The site on the head-tail connector protein posed a problem of mixed chemistry: hydrophobic side chains lie among charged, mostly acidic ones. Covering such a surface means displacing water from both, which is costly wherever a polar group is left without a partner. All structures and binding effects described here were computed, not measured.

Target: MNMYIDYEFYSALGGEIPQDEFNKYAIRATKYIDYNTFNRIEEVTEEIKIATCEIADLIYKSNLEGNKEVQSESIGSHSVTYSTNNKTIEQKAYDILKMYLDSDLLYRGV

Starting antibody Fv: VH: QVQLVQSGAEVKKPGASVKVSCKASGYNFIKYATNWMRQAPGQGLEWMGWIYLYPNVAKYADKFQGRVTFTLDTSISTAYMELSRLRSDDTAVYYCARGLSNYTDLAYWGQGTLVTVSS VL: DVVMTQSPLSLPVTLGQPASISCRSSQSVVSFDGNNELHWYLQKPGQSPQLLIYKASNRASGVPDRFSGSGSGTDFTLKISRVEAEDVGVYYCMQSLNLTFTFGQGTKLEIK

Backbone model:
Amino acid sequence: MNMYIDYEFYSALGGEIPQDEFNKYAIRATKYIDYNTFNRIEEVTEEIKIATCEIADLIYKSNLEGNKEVQSESIGSHSVTYSTNNKTIEQKAYDILKMYLDSDLLYRGV
Amino acid sequence: QVQLVQSGAEVKKPGASVKVSCKASGYNFIKYATNWMRQAPGQGLEWMGWIYLYPNVAKYADKFQGRVTFTLDTSISTAYMELSRLRSDDTAVYYCARGLSNYTDLAYWGQGTLVTVSS
Amino acid sequence: DVVMTQSPLSLPVTLGQPASISCRSSQSVVSFDGNNELHWYLQKPGQSPQLLIYKASNRASGVPDRFSGSGSGTDFTLKISRVEAEDVGVYYCMQSLNLTFTFGQGTKLEIK
Repeated sequence: MNMYIDYEFYSALGGEIPQDEFNKYAIRATKYIDYNTFNRIEEVTEEIKIATCEIADLIYKSNLEGNKEVQSESIGSHSVTYSTNNKTIEQKAYDILKMYLDSDLLYRGV
Repeated sequence: QVQLVQSGAEVKKPGASVKVSCKASGYNFIKYATNWMRQAPGQGLEWMGWIYLYPNVAKYADKFQGRVTFTLDTSISTAYMELSRLRSDDTAVYYCARGLSNYTDLAYWGQGTLVTVSS
Repeated sequence: DVVMTQSPLSLPVTLGQPASISCRSSQSVVSFDGNNELHWYLQKPGQSPQLLIYKASNRASGVPDRFSGSGSGTDFTLKISRVEAEDVGVYYCMQSLNLTFTFGQGTKLEIK
């Protein structure tokens, strides 16, 4: 399964991605979840579907806003500002996973 | 044990509003949607919608869009349904419910709240 | 707009005999992941509805095994193998496809 959601389910939750772009972001969100759960998902629960919707929206909105990297030295100063005010896309996506998925799926231990 | 306890019966006049509460216990309130249904006397069940804290979305059945509002107070694990511009055909028992999973298969129901709309 | 149609609407049954209730949807209620989003409830007189069967064929906790659900797509059946006095009430099917819910009209089961 390369997507945990279809457009009809996503649209029912009020998702903002246009239908002709949906598959791209749904696949990316699905892969993000598989990676961070170490491919442990055996059943696609409603919580996983909701998390997929939110991560897809997050990636989509990020692509609309953050597609330019105009100043590299701004990254230095921007990183300081960024670390005090905002999370990275990866941090935001992981927070979504923690909200919806059990810690058993996210456990990284050795 | 999962429990949903609703507020008591209400008598209202046409044109008024009513607000029914549904207090949850025995589960993580913010992880589940709360659904609202109603049942007019001698009639079948009718879904009104659901509310879920995150992503802070409420879904309303088309029939009630514009007249019903769902809210949550997470500090007391309580969901609310407010129905405005009441008519006599809004007389019904109103139920809140929660599923086995997040949204579907409504397994746990409140005891119901009778709302009577009469002149 | 998924319309759920139950038959019969009134079902008198002799104690100890089987009963069968049909539910038909106006369109398929199969979700993207292949689940039938169709559920059965019993509302006993004076009580809130209680879940009997979820996702077409799964018995809810505490539901006796004389209750079974079957069907897929648009046509679903609830069966009671041996009706007991405690089974009196109104049976509803409900679909939950795409998080928009519709109930059937109800089937009133009575002991004759």

HC and LC mark the binder's heavy and light chains. Numbering runs sequentially along each chain and follows no antibody scheme.

## Round 1: HC T104Y and LC F32R

HC T104Y placed an aromatic ring in CDR-H3, while LC F32R exchanged one in CDR-L1 for a positive charge. The starting design had no reliable placement on the target, so the old residues' contacts were unknown. The pair rendered the binder less potent in the prediction. The variant could not be placed either, and neither mutation could be blamed individually.

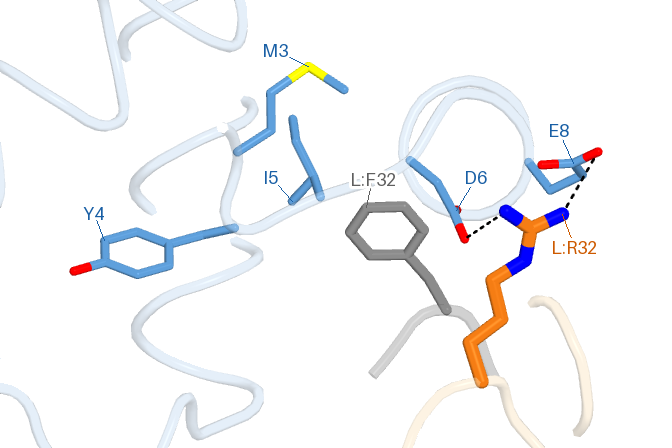
LC F32R near target M3, Y4, I5, D6 and E8, with the old side chain in gray, the new one in orange and target residues in blue. Throughout, dashed lines are the polar contacts of just the one model drawn; only those that persist from model to model count as bonds in the text.

## Round 2: LC F32S

LC F32S reduced the same CDR-L1 ring of the starting design to a small hydroxyl side chain. When it was introduced, the modelled complex was weaker. The binding geometry remained uncertain, though a loss of hydrophobic surface was one possible cause.

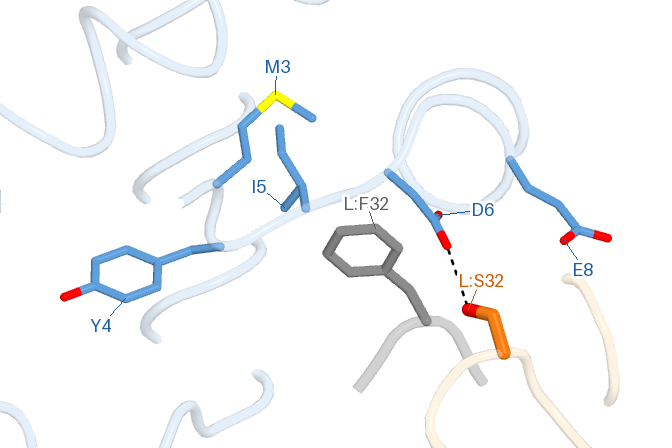
LC F32S near target M3, Y4, I5, D6 and E8.

## Round 3: LC L99M

LC L99M replaced a branched CDR-L3 side chain, whose partners were unresolved, with a longer and more flexible one. It probably impaired binding, according to the prediction. No dependable contacts were available to explain why.

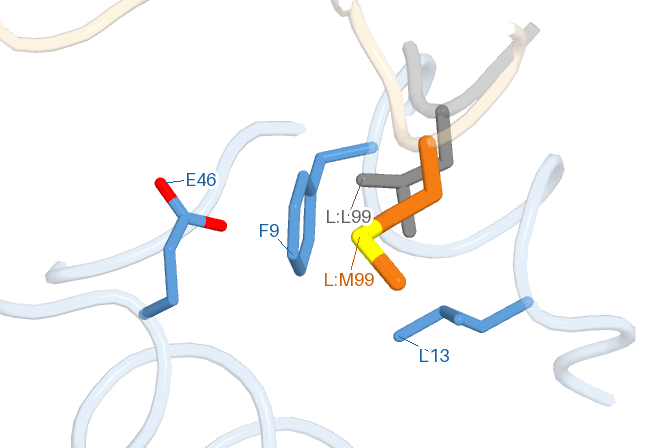
LC L99M near target F9, L13 and E46.

## Round 4: HC S101E

HC S101E put a negative charge in CDR-H3, at a serine with no established contacts. Predicted affinity for the target worsened. Repulsion from an acidic surface was plausible, but the pose was too uncertain to confirm it.

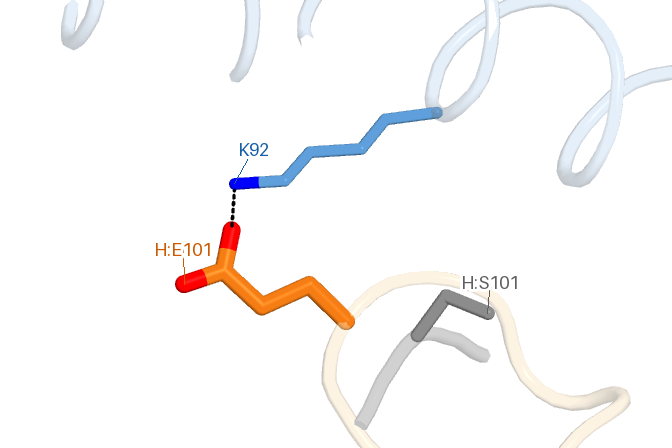
HC S101E near target K92, with the old binder laid onto the new pose.

## Round 5: LC N98F

LC N98F swapped a polar CDR-L3 amide, also without known partners, for a hydrophobic ring. It made the binder less potent in the model. With the orientation still unsettled, the cause was unclear, and the starting sequence remained the best design so far.

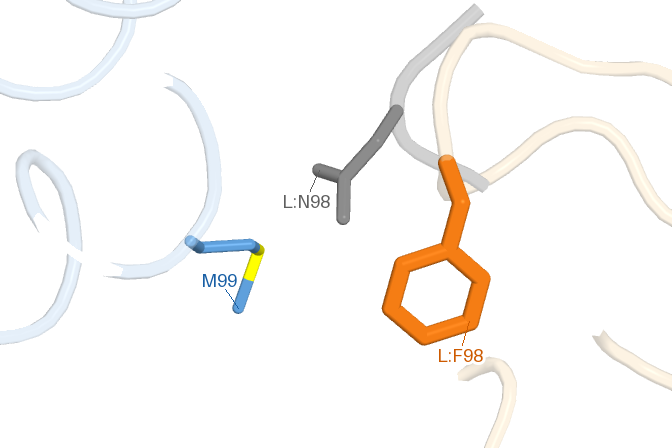
LC N98F near target M99, with the old binder superimposed on the new pose.

## Round 6: HC Y103I

HC Y103I exchanged a CDR-H3 tyrosine of undetermined contacts for a smaller, branched aliphatic residue. With this mutation, the predicted complex was far tighter.

The binder now took a well-defined position, in which HC I103 lay against target I50 and hydrogen-bonded through its backbone to target E46. The smaller side chain may have let the loop's main chain approach that carboxylate. The mutation was carried forward.

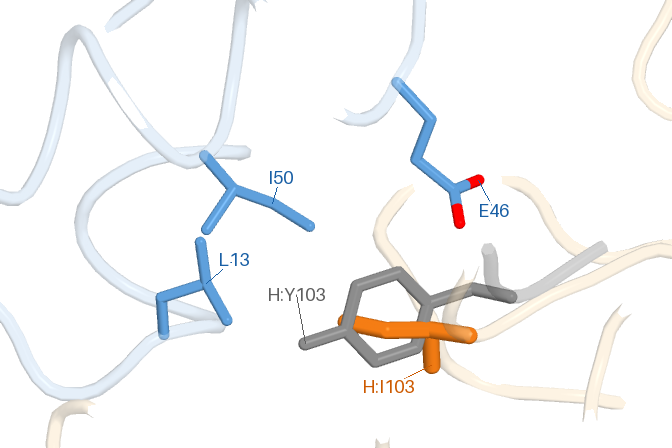
HC Y103I with target L13, E46 and I50.

## Round 7: HC I30L

HC I30L moved the branch point of a CDR-H1 side chain that had no persistent contact with the target. It probably made no difference to modelled binding. Leucine likewise found no lasting partner, which suggested a position outside the working interface. Isoleucine stayed.

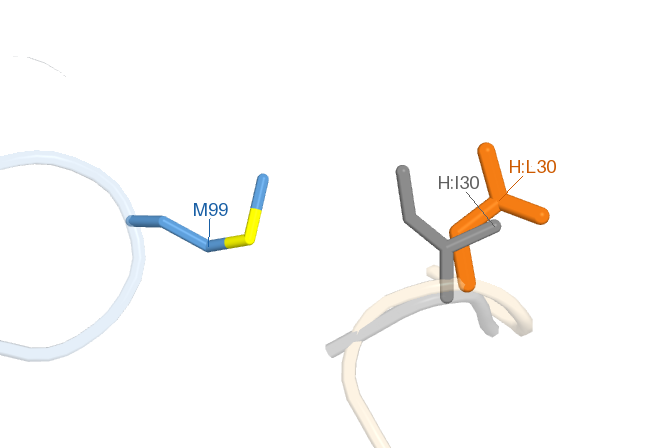
HC I30L with target M99.

## Round 8: LC F32I

LC F32I removed the ring that, in the best design so far, rested on target M3, Y4, I5 and D6. Computed affinity was roughly maintained.

Isoleucine reached only target I5 and D6, and neighboring LC D33 stopped packing against target K49. Partial hydrophobic cover of the target's N-terminal stretch appeared sufficient. The mutation was not kept.

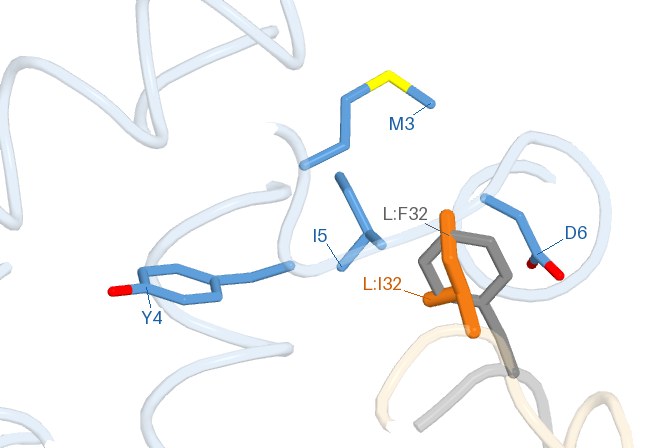
LC F32I with target M3, Y4, I5 and D6.

## Round 9: HC N102P

HC N102P altered a CDR-H3 asparagine that touched target E46 and I50 and made a backbone hydrogen bond to E46. It rendered the binder more potent in the prediction and was adopted.

Proline, lacking a backbone NH, gave up that bond but extended the packing to target E47. Elsewhere, HC W50 lost contact with target L13. An aliphatic side chain may have suited target I50 and the adjacent glutamate stems better than a polar amide did, and stiffening of the loop may also have contributed.

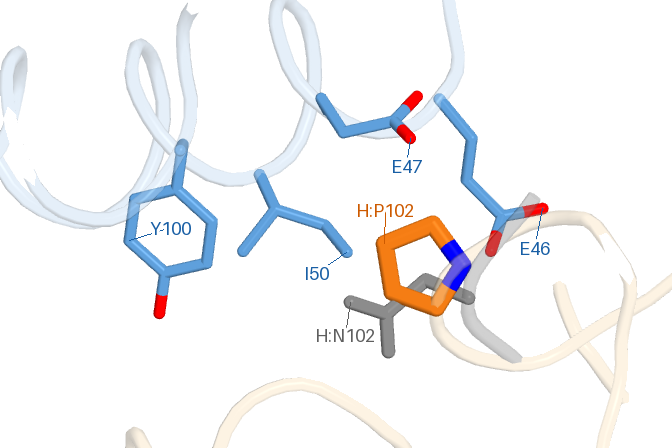
HC N102P with target E46, E47, I50 and Y100.

## Round 10: HC P102Y

HC P102Y put a large aromatic residue where proline had met target E46, E47 and I50. When it was introduced, the computed complex was weaker, so proline stayed.

Tyrosine restored the backbone bond to target E46, lay against target E47, I50 and Y100, and hydrogen-bonded to the Y100 backbone. HC K31 also gained a bond to the backbone of target M99. These added contacts did not explain the loss; accommodating the ring may have strained the loop.

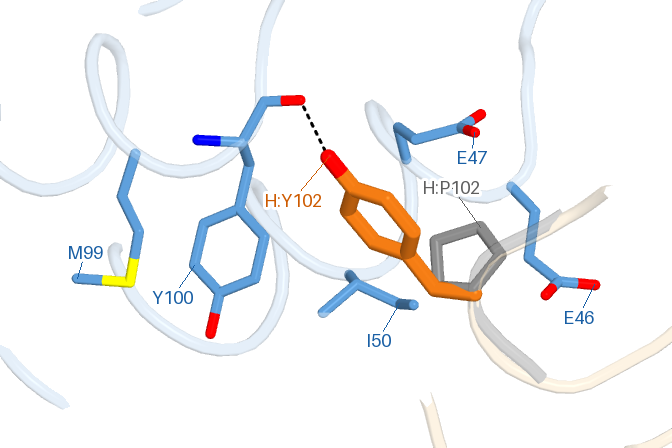
HC P102Y with target E46, E47, I50, M99 and Y100.

## Round 11: HC P102Y and LC L99Y

HC P102Y was paired with LC L99Y. The proline had contacted target E46, E47 and I50, and the CDR-L3 leucine target F9 and L13. The combination was predicted to impair binding severely and was dropped.

The binder no longer had a trustworthy pose. Since HC P102Y alone had cost less, LC L99Y probably added harm in this setting, perhaps by crowding the hydrophobic patch.

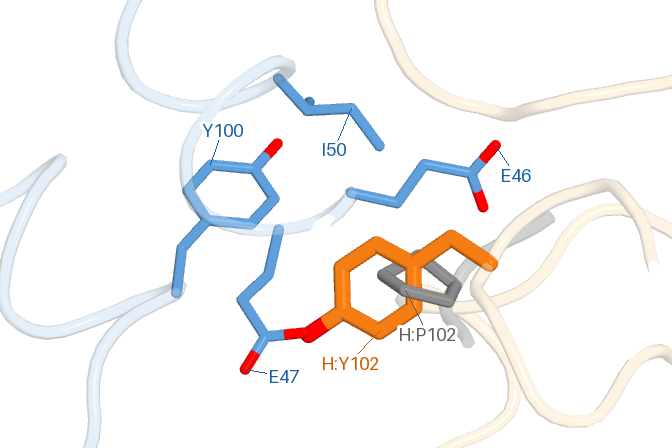
HC P102Y with target E46, E47, I50 and Y100.

## Round 12: HC Y54P and HC P55R

HC Y54P and HC P55R shifted a proline within CDR-H2 and added a positive charge. The tyrosine had leaned on target M99 and made a backbone hydrogen bond to target Y100, while the old proline only grazed target L13 and E54. Predicted affinity improved, and both mutations were carried forward.

HC R55 formed salt bridges with target E54 and D57, packed against target L13 and E54, and hydrogen-bonded to the L13 backbone. HC P54 merely brushed target E54 and Y100, and HC I103 lost its packing on target I50. Charge pairing was the likeliest source of the gain, although the mutations were not tested separately.

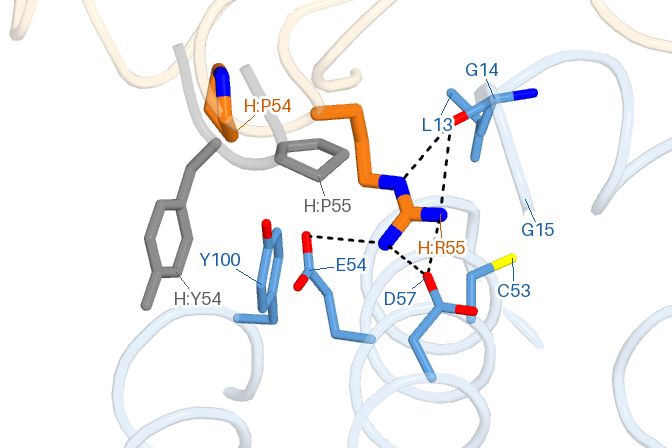
HC Y54P and HC P55R with target L13, E54, D57, Y100 and their neighbors.

## Round 13: LC D33F and LC L99W

LC D33F and LC L99W brought large aromatics into CDR-L1 and CDR-L3. The aspartate had touched target V44 and formed a salt bridge with target K49; the leucine had covered target F9, A12 and L13. The pair rendered the binder far less potent in the model and was discarded.

LC F33 spread over target M1, Y4, I5, V44 and K49, without the salt bridge, while LC W99 met target F9, L13 and E46. HC W50 regained target L13, but HC R55, LC F32 and LC N98 lost packing on target L13, I5 and E8, respectively. The combined bulk seemed to have disturbed the wider fit.

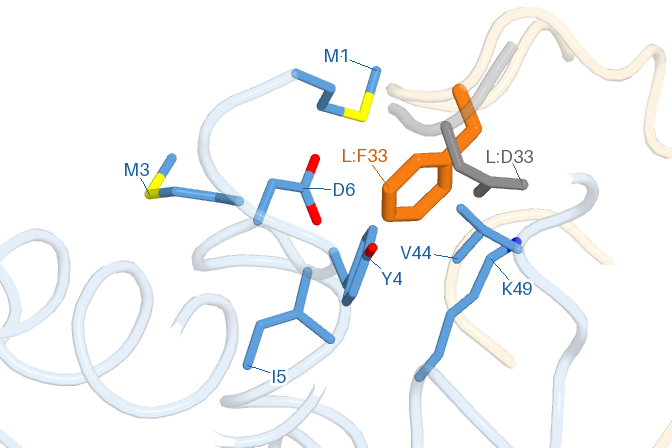
LC D33F with target M1, Y4, I5, V44, K49 and their neighbors.

## Round 14: LC F32H

LC F32H substituted a smaller, more polar ring for the one lying along target M3, Y4, I5 and D6. The modelled complex was about as tight as before.

Histidine lost target Y4 but kept the other contacts and hydrogen-bonded to the backbone of target M3. The bond may have offset the reduced packing. Phenylalanine was retained.

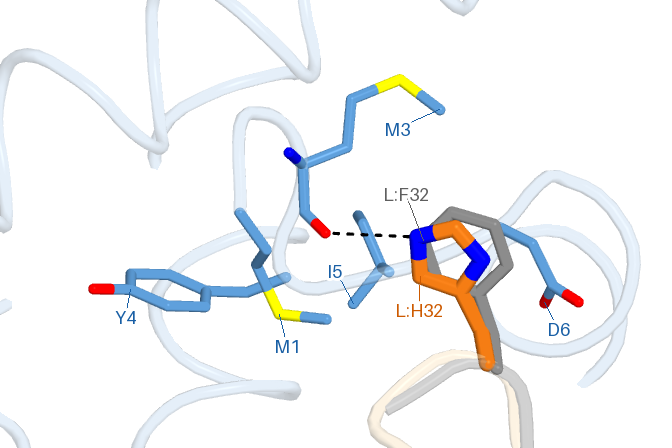
LC F32H with target M1, M3, Y4, I5 and D6.

## Round 15: HC R55N and LC S31Y

HC R55N replaced the arginine that engaged target L13, E54 and D57, and LC S31Y enlarged a CDR-L1 serine that scarcely reached target K49. Together they probably impaired binding, as computed, and neither was kept.

HC N55 preserved the packing and hydrogen bond with target L13 but lost the salt bridges. LC Y31 contacted target I5, D6, F9 and K49 and hydrogen-bonded to the side chain and backbone of D6, while LC D33 lost packing on target V44 and K49. The missing charge, the disturbance of LC D33, or both could have been responsible.

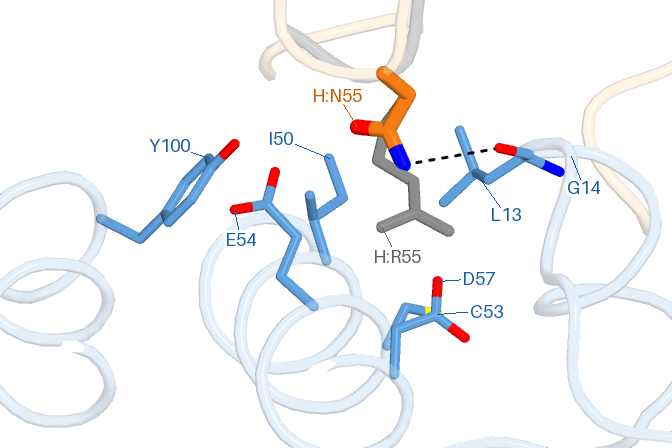
HC R55N with target L13, E54, D57 and surrounding residues.

## Round 16: LC F32L and LC D33N

LC F32L trimmed the residue covering target M3 through D6, and LC D33N neutralized the aspartate beside target V44 and K49. Expected affinity was essentially maintained, leaving the best design so far unchanged.

LC L32 held target M3, I5 and D6, while LC N33 touched target M1 and V44. The salt bridge to target K49 therefore seemed dispensable, at least in this pairing, perhaps because exposed ion pairs compete with water.

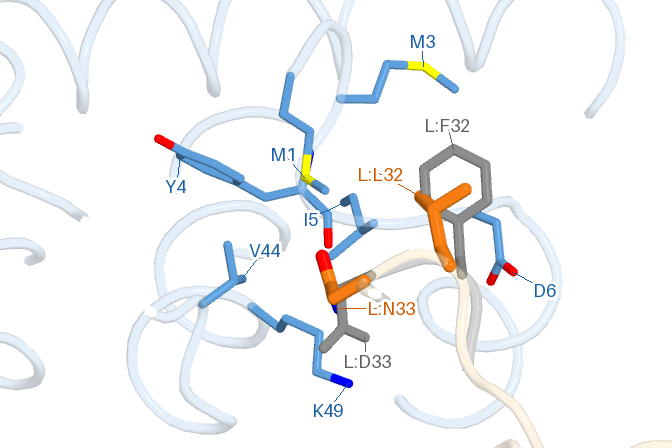
LC F32L and LC D33N with target M1, M3, Y4, I5, D6, V44 and K49.

## Round 17: HC P102K

HC P102K put a flexible, charged residue in place of the proline against target E46, E47 and I50. In the prediction it rendered the binder neither appreciably more nor less potent, and it was not adopted.

Lysine recovered the backbone bond to target E46 and lay along target E47, I50 and Y100. Tyrosine had made similar contacts and fared worse, suggesting that a slim aliphatic shape mattered and that proline's rigidity was not essential.

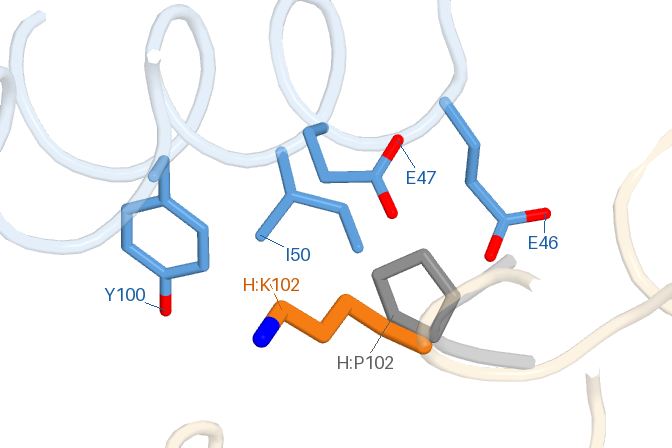
HC P102K with target E46, E47, I50 and Y100.

## The final design and the target's preferences

The best design overall carried HC Y54P, P55R, N102P and Y103I. It had a confidently modelled interface and was predicted to bind far better than the start.

Final sequence: VH: QVQLVQSGAEVKKPGASVKVSCKASGYNFIKYATNWMRQAPGQGLEWMGWIYLPRNVAKYADKFQGRVTFTLDTSISTAYMELSRLRSDDTAVYYCARGLSPITDLAYWGQGTLVTVSS VL: DVVMTQSPLSLPVTLGQPASISCRSSQSVVSFDGNNELHWYLQKPGQSPQLLIYKASNRASGVPDRFSGSGSGTDFTLKISRVEAEDVGVYYCMQSLNLTFTFGQGTKLEIK

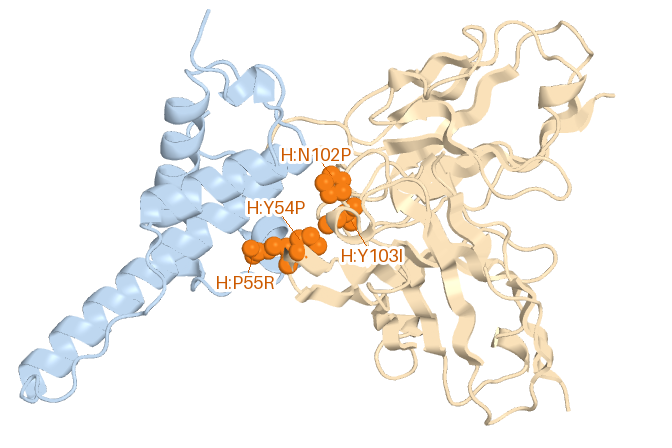
The whole final complex, with the target in pale blue, the binder in pale orange and side chains that differ from the start as orange spheres.

The predictions favored a CDR-H3 fitted closely around target E46, which accepted hydrogen bonds from the backbones of HC I103 and T104 and from the T104 side chain. HC S101 and P102 packed against the same glutamate, while HC P102 and Y52 covered target I50. Isoleucine in place of tyrosine at HC 103 gave the largest gain, and HC 102 did best with proline or lysine. In CDR-H2, the favored arrangement was proline at HC 54 with arginine at HC 55, reaching target E54 and D57 while HC V57 helped cover target L13.

On the light chain, the predictions favored leucine at LC 99 against target F9, A12 and L13. LC 32 accepted phenylalanine, isoleucine, histidine or, alongside LC D33N, leucine, whereas serine fared worse in the starting design. The models argued against glutamate at HC 101, methionine at LC 99 and added aromatic bulk at the interface: every variant that introduced phenylalanine, tyrosine or tryptophan, alone or with another mutation, lost predicted affinity, even when it gained contacts.